Variants of a nanobody against a TonB energy transducer

The most distinctive residue of this binding site is a glutamate set in a strand between a valine and a phenylalanine, a negative charge with hydrophobic neighbors. The target is the energy transducer TonB from a Gemmatimonadota bacterium, possibly one domain of it. TonB proteins pass energy from the inner membrane to transporters in the outer membrane. The binder is a nanobody, and both chains are numbered sequentially as shown.

Target sequence: MWDQDIEGQTLLRVRVNDVGRVDDVEIMQSSGHPALDTAAVRGARSLRFEPARRNGKRIEVWAQVPVEFSKQAQPGGGDRY
Starting nanobody: QVQLQESGGGLVQAGGSLRLSCATSTHISNRYVFAWFRQAPGKEREFVAVLRVRSDRTDYANSVKNRFTISRDNAKNTVYLQMNSLKPEDTAVYYCAARESSSGLQFFINFDNWGQGTQVTVSS

Structure prediction before any mutation:
């Protein structure tokens, strides 16, 4: 059975340290698909941000990051390949 | 690259409603995903809602579910956020964002696709 247009979203919360690297990742809202959630968490660890600032000083902050998943659907029944 | 401009913010009493608009520079193609975010002073930017144009599917942050609705009008090249039963904690600058969809995982952090924001203030 072939997958059709699979879509989903994992909502993450990432902690961005004062040099712009991700040093913690939390799932705020699951996509309902554990494999997608796991991939989102792993991929989020490689994100890079501009460090946040407060009163001119670099600070550690949390950011919410939606992670969208889409797998392109197979062509319709009349379109063979 | 799509350009985005928000409007419709303002001051409203708790329990009231507002509709935000996000005008796009081009027609709303099914390759786009649109989202609303918000940020209050001293708080992290929050995800609010997303609309996947191809499938017309939506998702919402739990804090706004059943109160907010994201929608679009292709004839007007506009994405909307209908906000009902507003609470003081909904006070924030609201941003519209867009991204072209592709296969695989997409991290929705691209600032080049953000509008300038519109202020919503909910008084008690």
């Amino acid at each position: 059975m072939w997958d059709q247009d699979i879509e989903g979203q994992t909502l993450l919360r990432v902690r961005v340290n004062d040099v712009g690297r991700v040093d913690d990742v939390e799932i705020m809202q699951s996509s309902g698909h554990p494999a997608l959630d796991t991939a989102a968490v792993r991929g989020a660890r490689s994100l890079r941000f501009e460090p946040a600032r407060r009163n001119g000083k670099r600070i550690e902050v949390w950011a919410q990051v939606p992670v969208e998943f889409s797998k392109q659907a197979q062509p319709g029944g009349g379109d063979r390949y | 690259q799509v350009q985005l401009q928000e409007s419709g913010g303002g001051l409203v009493q708790a329990g009231g409603s507002l509709r935000l608009s996000c005008a796009t520079s081009t027609h709303i193609s099914n390759r786009y995903v649109f989202a609303w975010f918000r940020q209050a002073p001293g708080k992290e930017r929050e995800f609010v809602a997303v609309l996947r144009v191809r499938s017309d599917r939506t998702d919402y942050a739990n804090s706004v579910k059943n109160r907010f609705t994201i929608s679009r009008d292709n004839a007007k090249n506009t994405v909307y956020l209908q906000m009902n039963s507003l609470k003081p904690e909904d006070t924030a600058v609201y941003y519209c964002a867009a991204r072209e969809s592709s296969s695989g995982l997409q991290f929705f952090i691209n600032f080049d696709n953000w509008g300038q924001g519109t202020q919503v203030t909910v008084s008690s």

All structures, and all effects on binding, were computed by a structure prediction model that scored the interface; none was measured.

The glutamate is the target's E68. In the starting model, R52 in the nanobody's CDR2 formed a salt bridge with it. CDR3 supplied most of the other contacts. Backbone hydrogen bonds linked G104, Q106 and F108 to the target's S70, E68 and P66. Between them, F107 filled a pocket formed by the target's A40, G43, A44, L47, V65 and V67, and I109 packed against L47, F49 and V65. Framework residues F37, E44 and F47 also met the target. Each variant below was compared with the current lead, the best design up to that point.

The first variant changed two CDR3 residues, S103G and F108W. It was predicted to strengthen binding and became the current lead. F108 had packed on the target's P66; W108 kept that contact and the backbone hydrogen bond, and also reached E68, probably because tryptophan is larger. G103, like S103, made only slight contacts around S70 and Q72. Nearby, Q106 gained a hydrogen bond to S70, while S55 lost one to E7. The two changes were not separated.

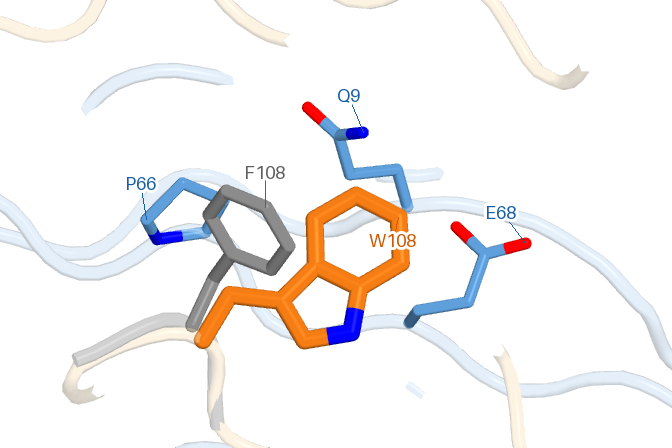
Close-up of F108W, with the old side chain in gray, the new one in orange and the target's Q9, P66 and E68 in blue. These views use one predicted model apiece and draw its polar contacts as dashes; the text goes by what most predictions agree on, which may be fewer bonds.

D56G/L105I/W108L combined a CDR2 change with two in CDR3. Its predicted affinity was lower, so the current lead stayed. D56 had no steady contact with the target, and neither did G56. L105 had packed on the target's A39, V67 and F69, whereas I105 kept only F69 and added W2. L108 held P66 but gave up E68, and Q106 lost its hydrogen bond to S70. The smaller side chain at 108 may have contributed, but the variant cannot apportion the loss.

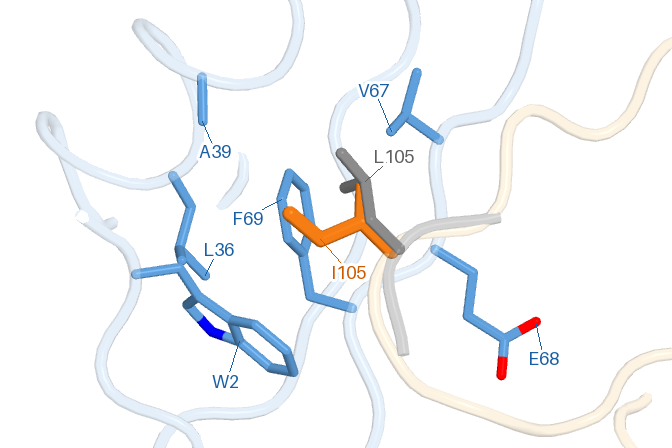
Close-up of L105I, with the target's W2, L36, A39, V67, E68 and F69.

R52T/R54Y/F107N altered two CDR2 arginines and the CDR3 phenylalanine in the pocket. In silico it underperformed the current lead by a wide margin, and the lead was kept. R52 had been paired with the target's E68, R54 had made a slight contact with Q72, and F107 had filled the hydrophobic pocket. The model placed the variant without confidence, so its new contacts cannot be read. A polar asparagine in place of a hydrophobic ring is one likely reason, though the loss of R52's charge could matter as much.

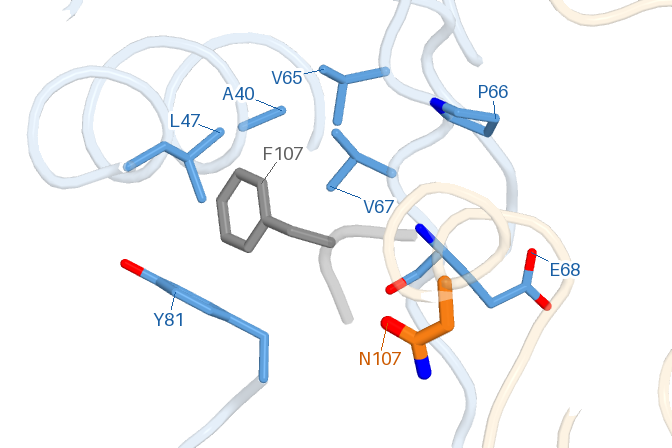
Close-up of F107N, laid onto the earlier design's pose, with the target's A40, L47, V65, P66, V67, E68 and Y81.

N30S/W108L paired a CDR1 change with the leucine already seen at 108. Predicted binding was weaker, and the current lead was retained. Residue 30 had no steady contact with the target before or after. L108 preserved the backbone bond to P66 and the packing on both P66 and E68, so its own contacts do not explain the result. Q106, however, again lost its hydrogen bond to S70, along with its packing on E68, which may be part of the reason.

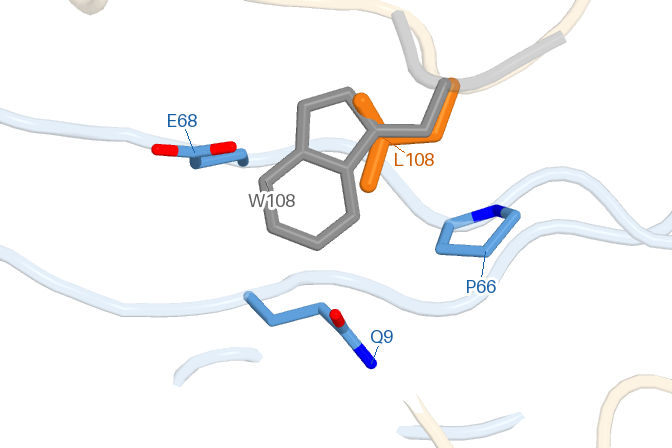
Close-up of W108L in the variant that also carried N30S, with the target's Q9, P66 and E68.

G104R/I109W placed larger side chains at two CDR3 positions. The result was a large predicted loss, and the current lead did not change. G104 had shared a backbone hydrogen bond with the target's S70; R104 lost it and made only a slight contact with Q74. I109 had packed on L47, F49 and V65, while W109 packed on V67 instead. The whole pose shifted, and the backbone bond between Q106 and E68 was lost too. Bulk is the likely problem, but at which position is unclear.

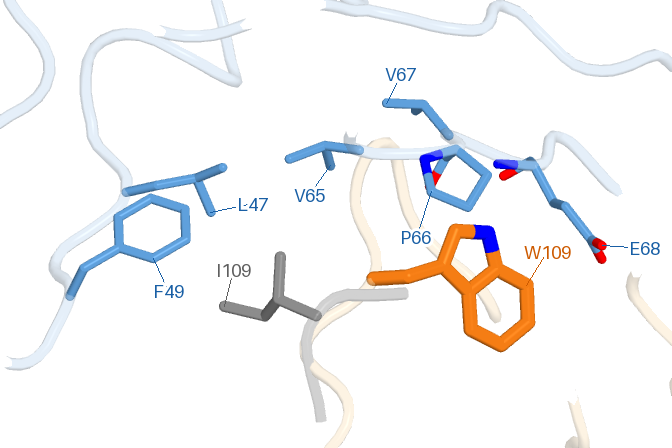
Close-up of I109W, with the target's L47, F49, V65, P66, V67 and E68.

R52Y/F107Y put tyrosine at the E68 contact and in the pocket. It was predicted to weaken binding greatly, leaving the current lead in place. The changes removed R52's positive charge, which had faced the target's E68, and added a hydroxyl to the ring that had packed among A40, G43, A44, L47, V65 and V67. Again there was no reliable placement from which to read contacts. The added polarity in a hydrophobic pocket may be to blame, but residue 52 changed as well.

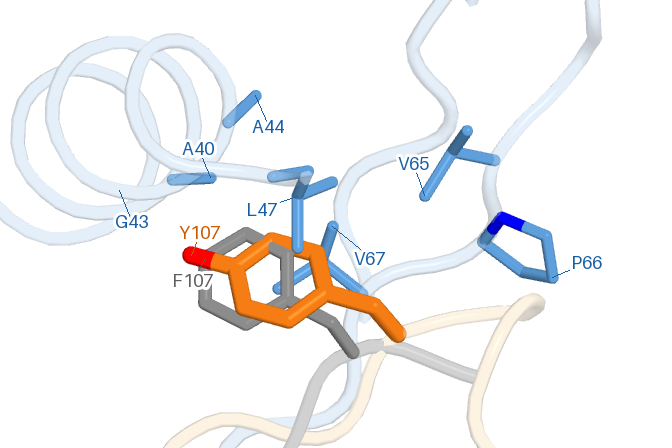
Close-up of F107Y, with the target's A40, G43, A44, L47, V65, P66 and V67.

D56G/S101L/W108L brought back two earlier changes and added a leucine at 101, in CDR3. Here predicted affinity was higher, and this variant became the current lead. S101 had made only a slight contact with the target's S70; L101 packed on E68, plausibly because it is larger. G56 still made no steady contact, and L108 kept both P66 and E68. The pose shifted: V50 now packed on P66 and R52 on Q9, while E44 lost its salt bridge with R13. Since D56G/W108L had also appeared with L105I in a weaker variant, the partner at the third position evidently mattered, but S101L was not tested alone.

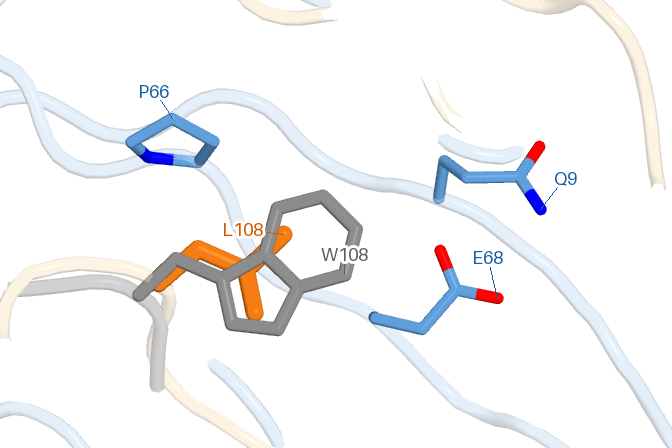
Close-up of W108L in the variant that also carried D56G and S101L, with the target's Q9, P66 and E68.

S55Y/R57K changed two CDR2 positions. It outperformed the current lead in silico and replaced it. S55 had made a slight contact with the target's Q9, whereas Y55 hydrogen-bonded to E7 and packed on E7, E68 and S70. K57 kept the positive charge and the packing on Q9 but lost arginine's hydrogen bond to it. The larger aromatic side chain at 55 is the likelier source of the gain, although the changes came together.

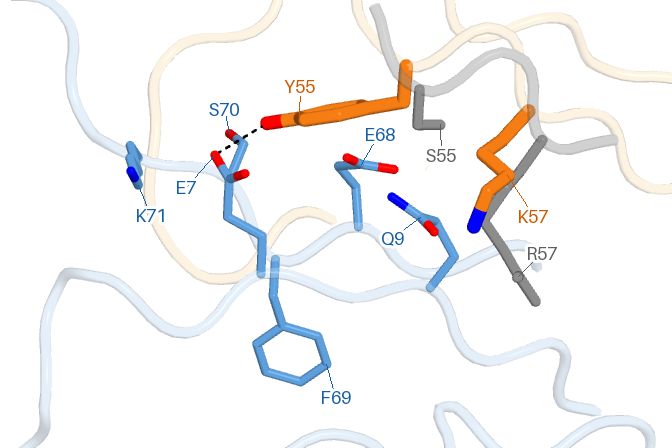
Close-up of S55Y and R57K, with the target's E7, Q9, E68, F69, S70 and K71.

Y55T/G103S/L105F altered one CDR2 and two CDR3 residues. It underperformed in silico, and the current lead was kept. T55 lost every steady contact that Y55 had made with the target's E7, E68 and S70. S103 packed on Q72 and A73, and F105 spread from F69 to W2, L36, A39 and A40. Those added contacts did not compensate in the prediction. The smaller threonine, without an aromatic ring, is a plausible cause.

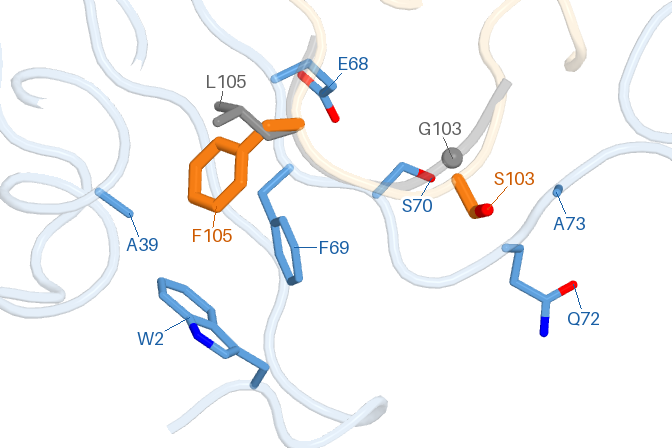
Close-up of L105F and G103S, with the target's W2, A39, E68, F69, S70, Q72 and A73.

G103A/I109F made two CDR3 side chains larger. Predicted binding was much weaker, and the current lead stood. F109 packed on the same target residues as I109, namely L47, F49 and V65, and A103 gained packing on A73. Yet the pose shifted, and E44 exchanged its salt bridge with the target's R54 for one with R13. The extra bulk may have forced the shift, but the local contacts do not show why the loss was so large.

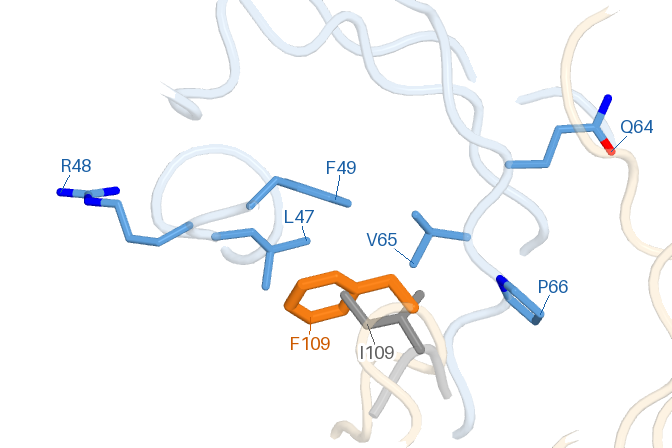
Close-up of I109F, with the target's L47, R48, F49, Q64, V65 and P66.

R31N/G104H/I109V spanned CDR1 and CDR3. It brought a large predicted loss, so the current lead carried on. R31 had lain near the target's D79, G104 had held the backbone bond to S70, and I109 had packed on L47, F49 and V65. The model gave no trustworthy placement for the variant. Valine offers less hydrophobic surface than isoleucine, which may have contributed, but three changes were made at once.

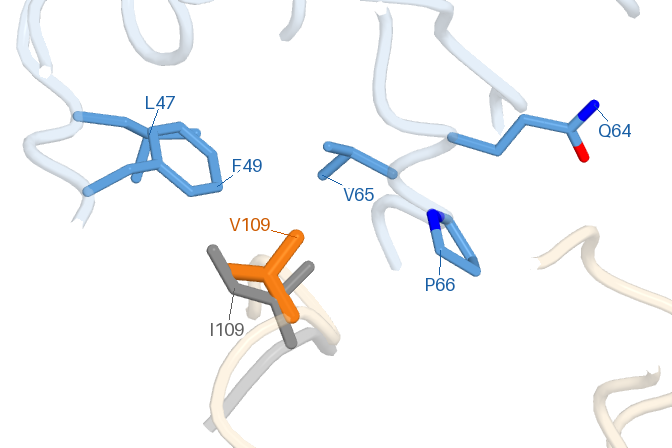
Close-up of I109V, with the target's L47, F49, Q64, V65 and P66.

R54H/K57D changed two basic residues in CDR2. It was predicted to weaken binding severely, and the current lead was unchanged. The side chain of R54 had hydrogen-bonded to the backbone of the target's K71, and K57 had packed on Q9. The placement was too uncertain to show what replaced these contacts. K57D reversed a charge on a surface that already faces the acids E7 and E68, so repulsion is a reasonable inference.

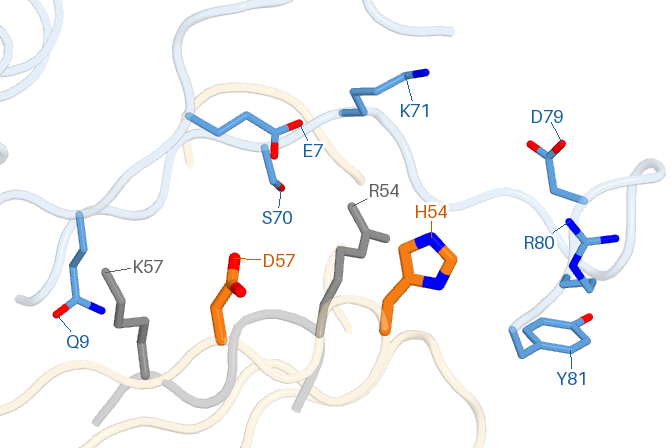
Close-up of R54H and K57D, with the target's E7, Q9, S70, K71, D79, R80 and Y81.

V50L/K57Q kept one CDR2 side chain hydrophobic and made the other neutral. Predicted affinity was far lower, and the current lead remained. V50 had packed on the target's P66, but L50 packed on E68; K57 had packed on Q9, but Q57 made only a slight contact with E7. The pose shifted, and E44 again left the target's R54 for R13. The loss of positive charge at 57 may have contributed, as may the larger side chain at 50.

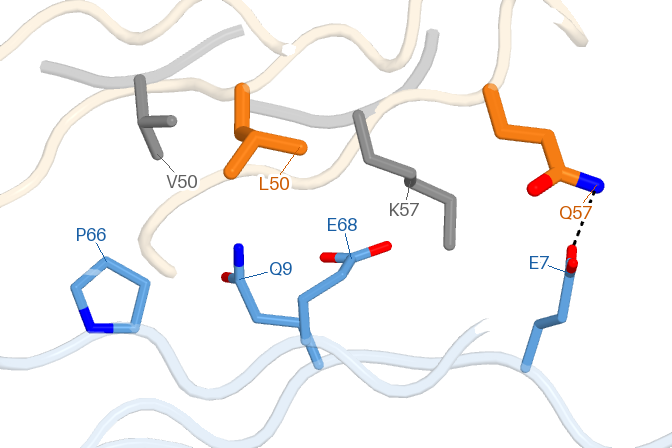
Close-up of V50L and K57Q, with the target's E7, Q9, P66 and E68.

N30F/L101Y/G104A touched CDR1 and two CDR3 positions. The predicted loss was large, and the current lead was retained. F30 gave up a slight contact with the target's D79. Y101 no longer packed on E68 and made only a slight contact with S70, while A104 kept its backbone bond to S70. The pose shifted as well. Tyrosine's greater size and polarity may suit position 101 less well than leucine, but the other changes could also be responsible.

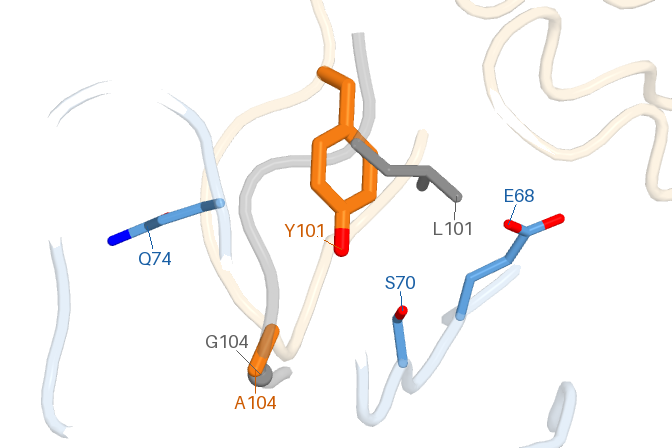
Close-up of G104A and L101Y, with the target's E68, S70 and Q74.

R54V/G103S combined a CDR2 change with one in CDR3. In silico it fell far short of the current lead, which stayed. V54 lost the hydrogen bond that R54's side chain had made to the backbone of the target's K71, as a hydrocarbon side chain must. S103 gained packing on A73 and Q74 and a hydrogen bond to Q74. These gains came with a shifted pose and did not offset the predicted loss.

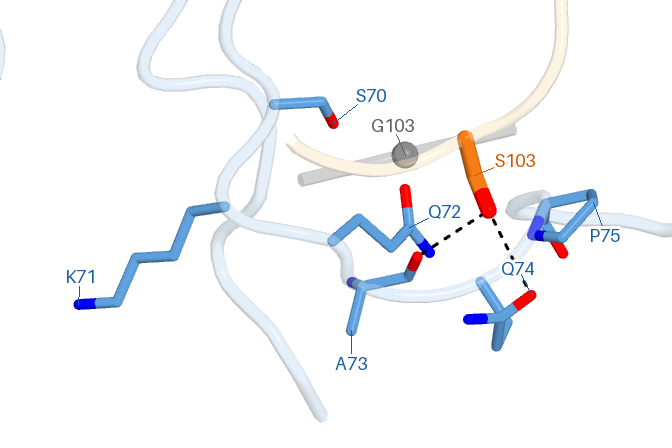
Close-up of G103S, with the target's S70, K71, Q72, A73, Q74 and P75.

D59L/G104H changed the end of CDR2 and the glycine of CDR3. It was predicted to bind much more weakly, and the current lead held. On paper the contacts improved: L59 packed on the target's Q9, L11 and P66, while H104 kept the backbone bond to S70, hydrogen-bonded to the backbone of K71 and packed on Q72 and A73. E44 did lose its salt bridge with the target's R54, but the contacts as a whole do not explain so large a drop.

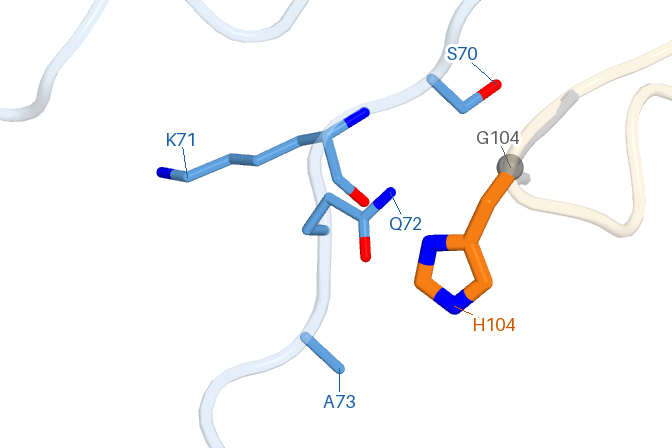
Close-up of G104H, with the target's S70, K71, Q72 and A73.

L101S/G103T changed two CDR3 residues to small polar ones. Predicted binding was far weaker, and the current lead was not replaced. L101 had packed on the target's E68, but S101 made no steady contact, and T103 lost even the slight contacts of G103. The pose shifted, and E44 moved from the target's R54 to R13. Serine's smaller size probably explains the lost packing at 101, though not necessarily the whole result.

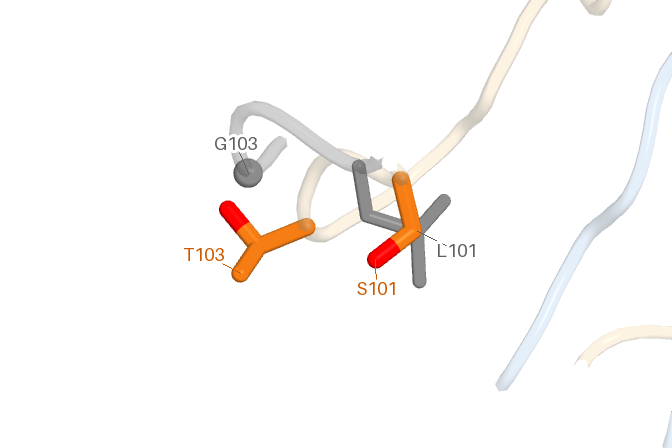
Close-up of G103T and L101S, with the old binder laid onto the new pose and no target residue close enough to be drawn.

The best design overall was therefore the one that gained S55Y/R57K. It differs from the start by S55Y, D56G, R57K, S101L, S103G and F108L, and its predicted binding is far stronger than the starting design's.

Final nanobody: QVQLQESGGGLVQAGGSLRLSCATSTHISNRYVFAWFRQAPGKEREFVAVLRVRYGKTDYANSVKNRFTISRDNAKNTVYLQMNSLKPEDTAVYYCAARELSGGLQFLINFDNWGQGTQVTVSS

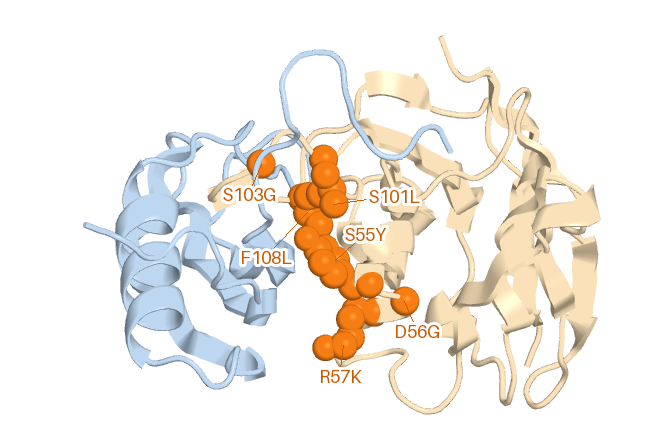
The whole final complex, with the target in pale blue, the binder in pale orange and the side chains that differ from the start as orange spheres.

What does this target want from a binder? In the hydrophobic pocket around the target's L47, V65 and V67, the predictions favor phenylalanine at 107 and isoleucine at 109. Polar replacements at 107 fared badly, as did valine, phenylalanine and tryptophan at 109, always alongside other changes. Around E68, they favor arginine at 52 for its charge and leucine at 101 for packing. Near E7, tyrosine at 55 adds a hydrogen bond and an aromatic surface, and a positive side chain at 57 is preferable to a neutral or negative one. R54 is worth keeping for its bond to the backbone of K71.

Glycine is favored at 104, where the backbone meets S70, and at 103, although neither was isolated. Position 108 depends on context: tryptophan and leucine each appeared in a lead, and leucine also appeared in weaker variants. The predictions advise against polar groups in the pocket, negative charge near E7 and E68, and extra bulk at 104 or 109. They also caution against counting contacts, since several variants gained some and were still predicted to bind more weakly.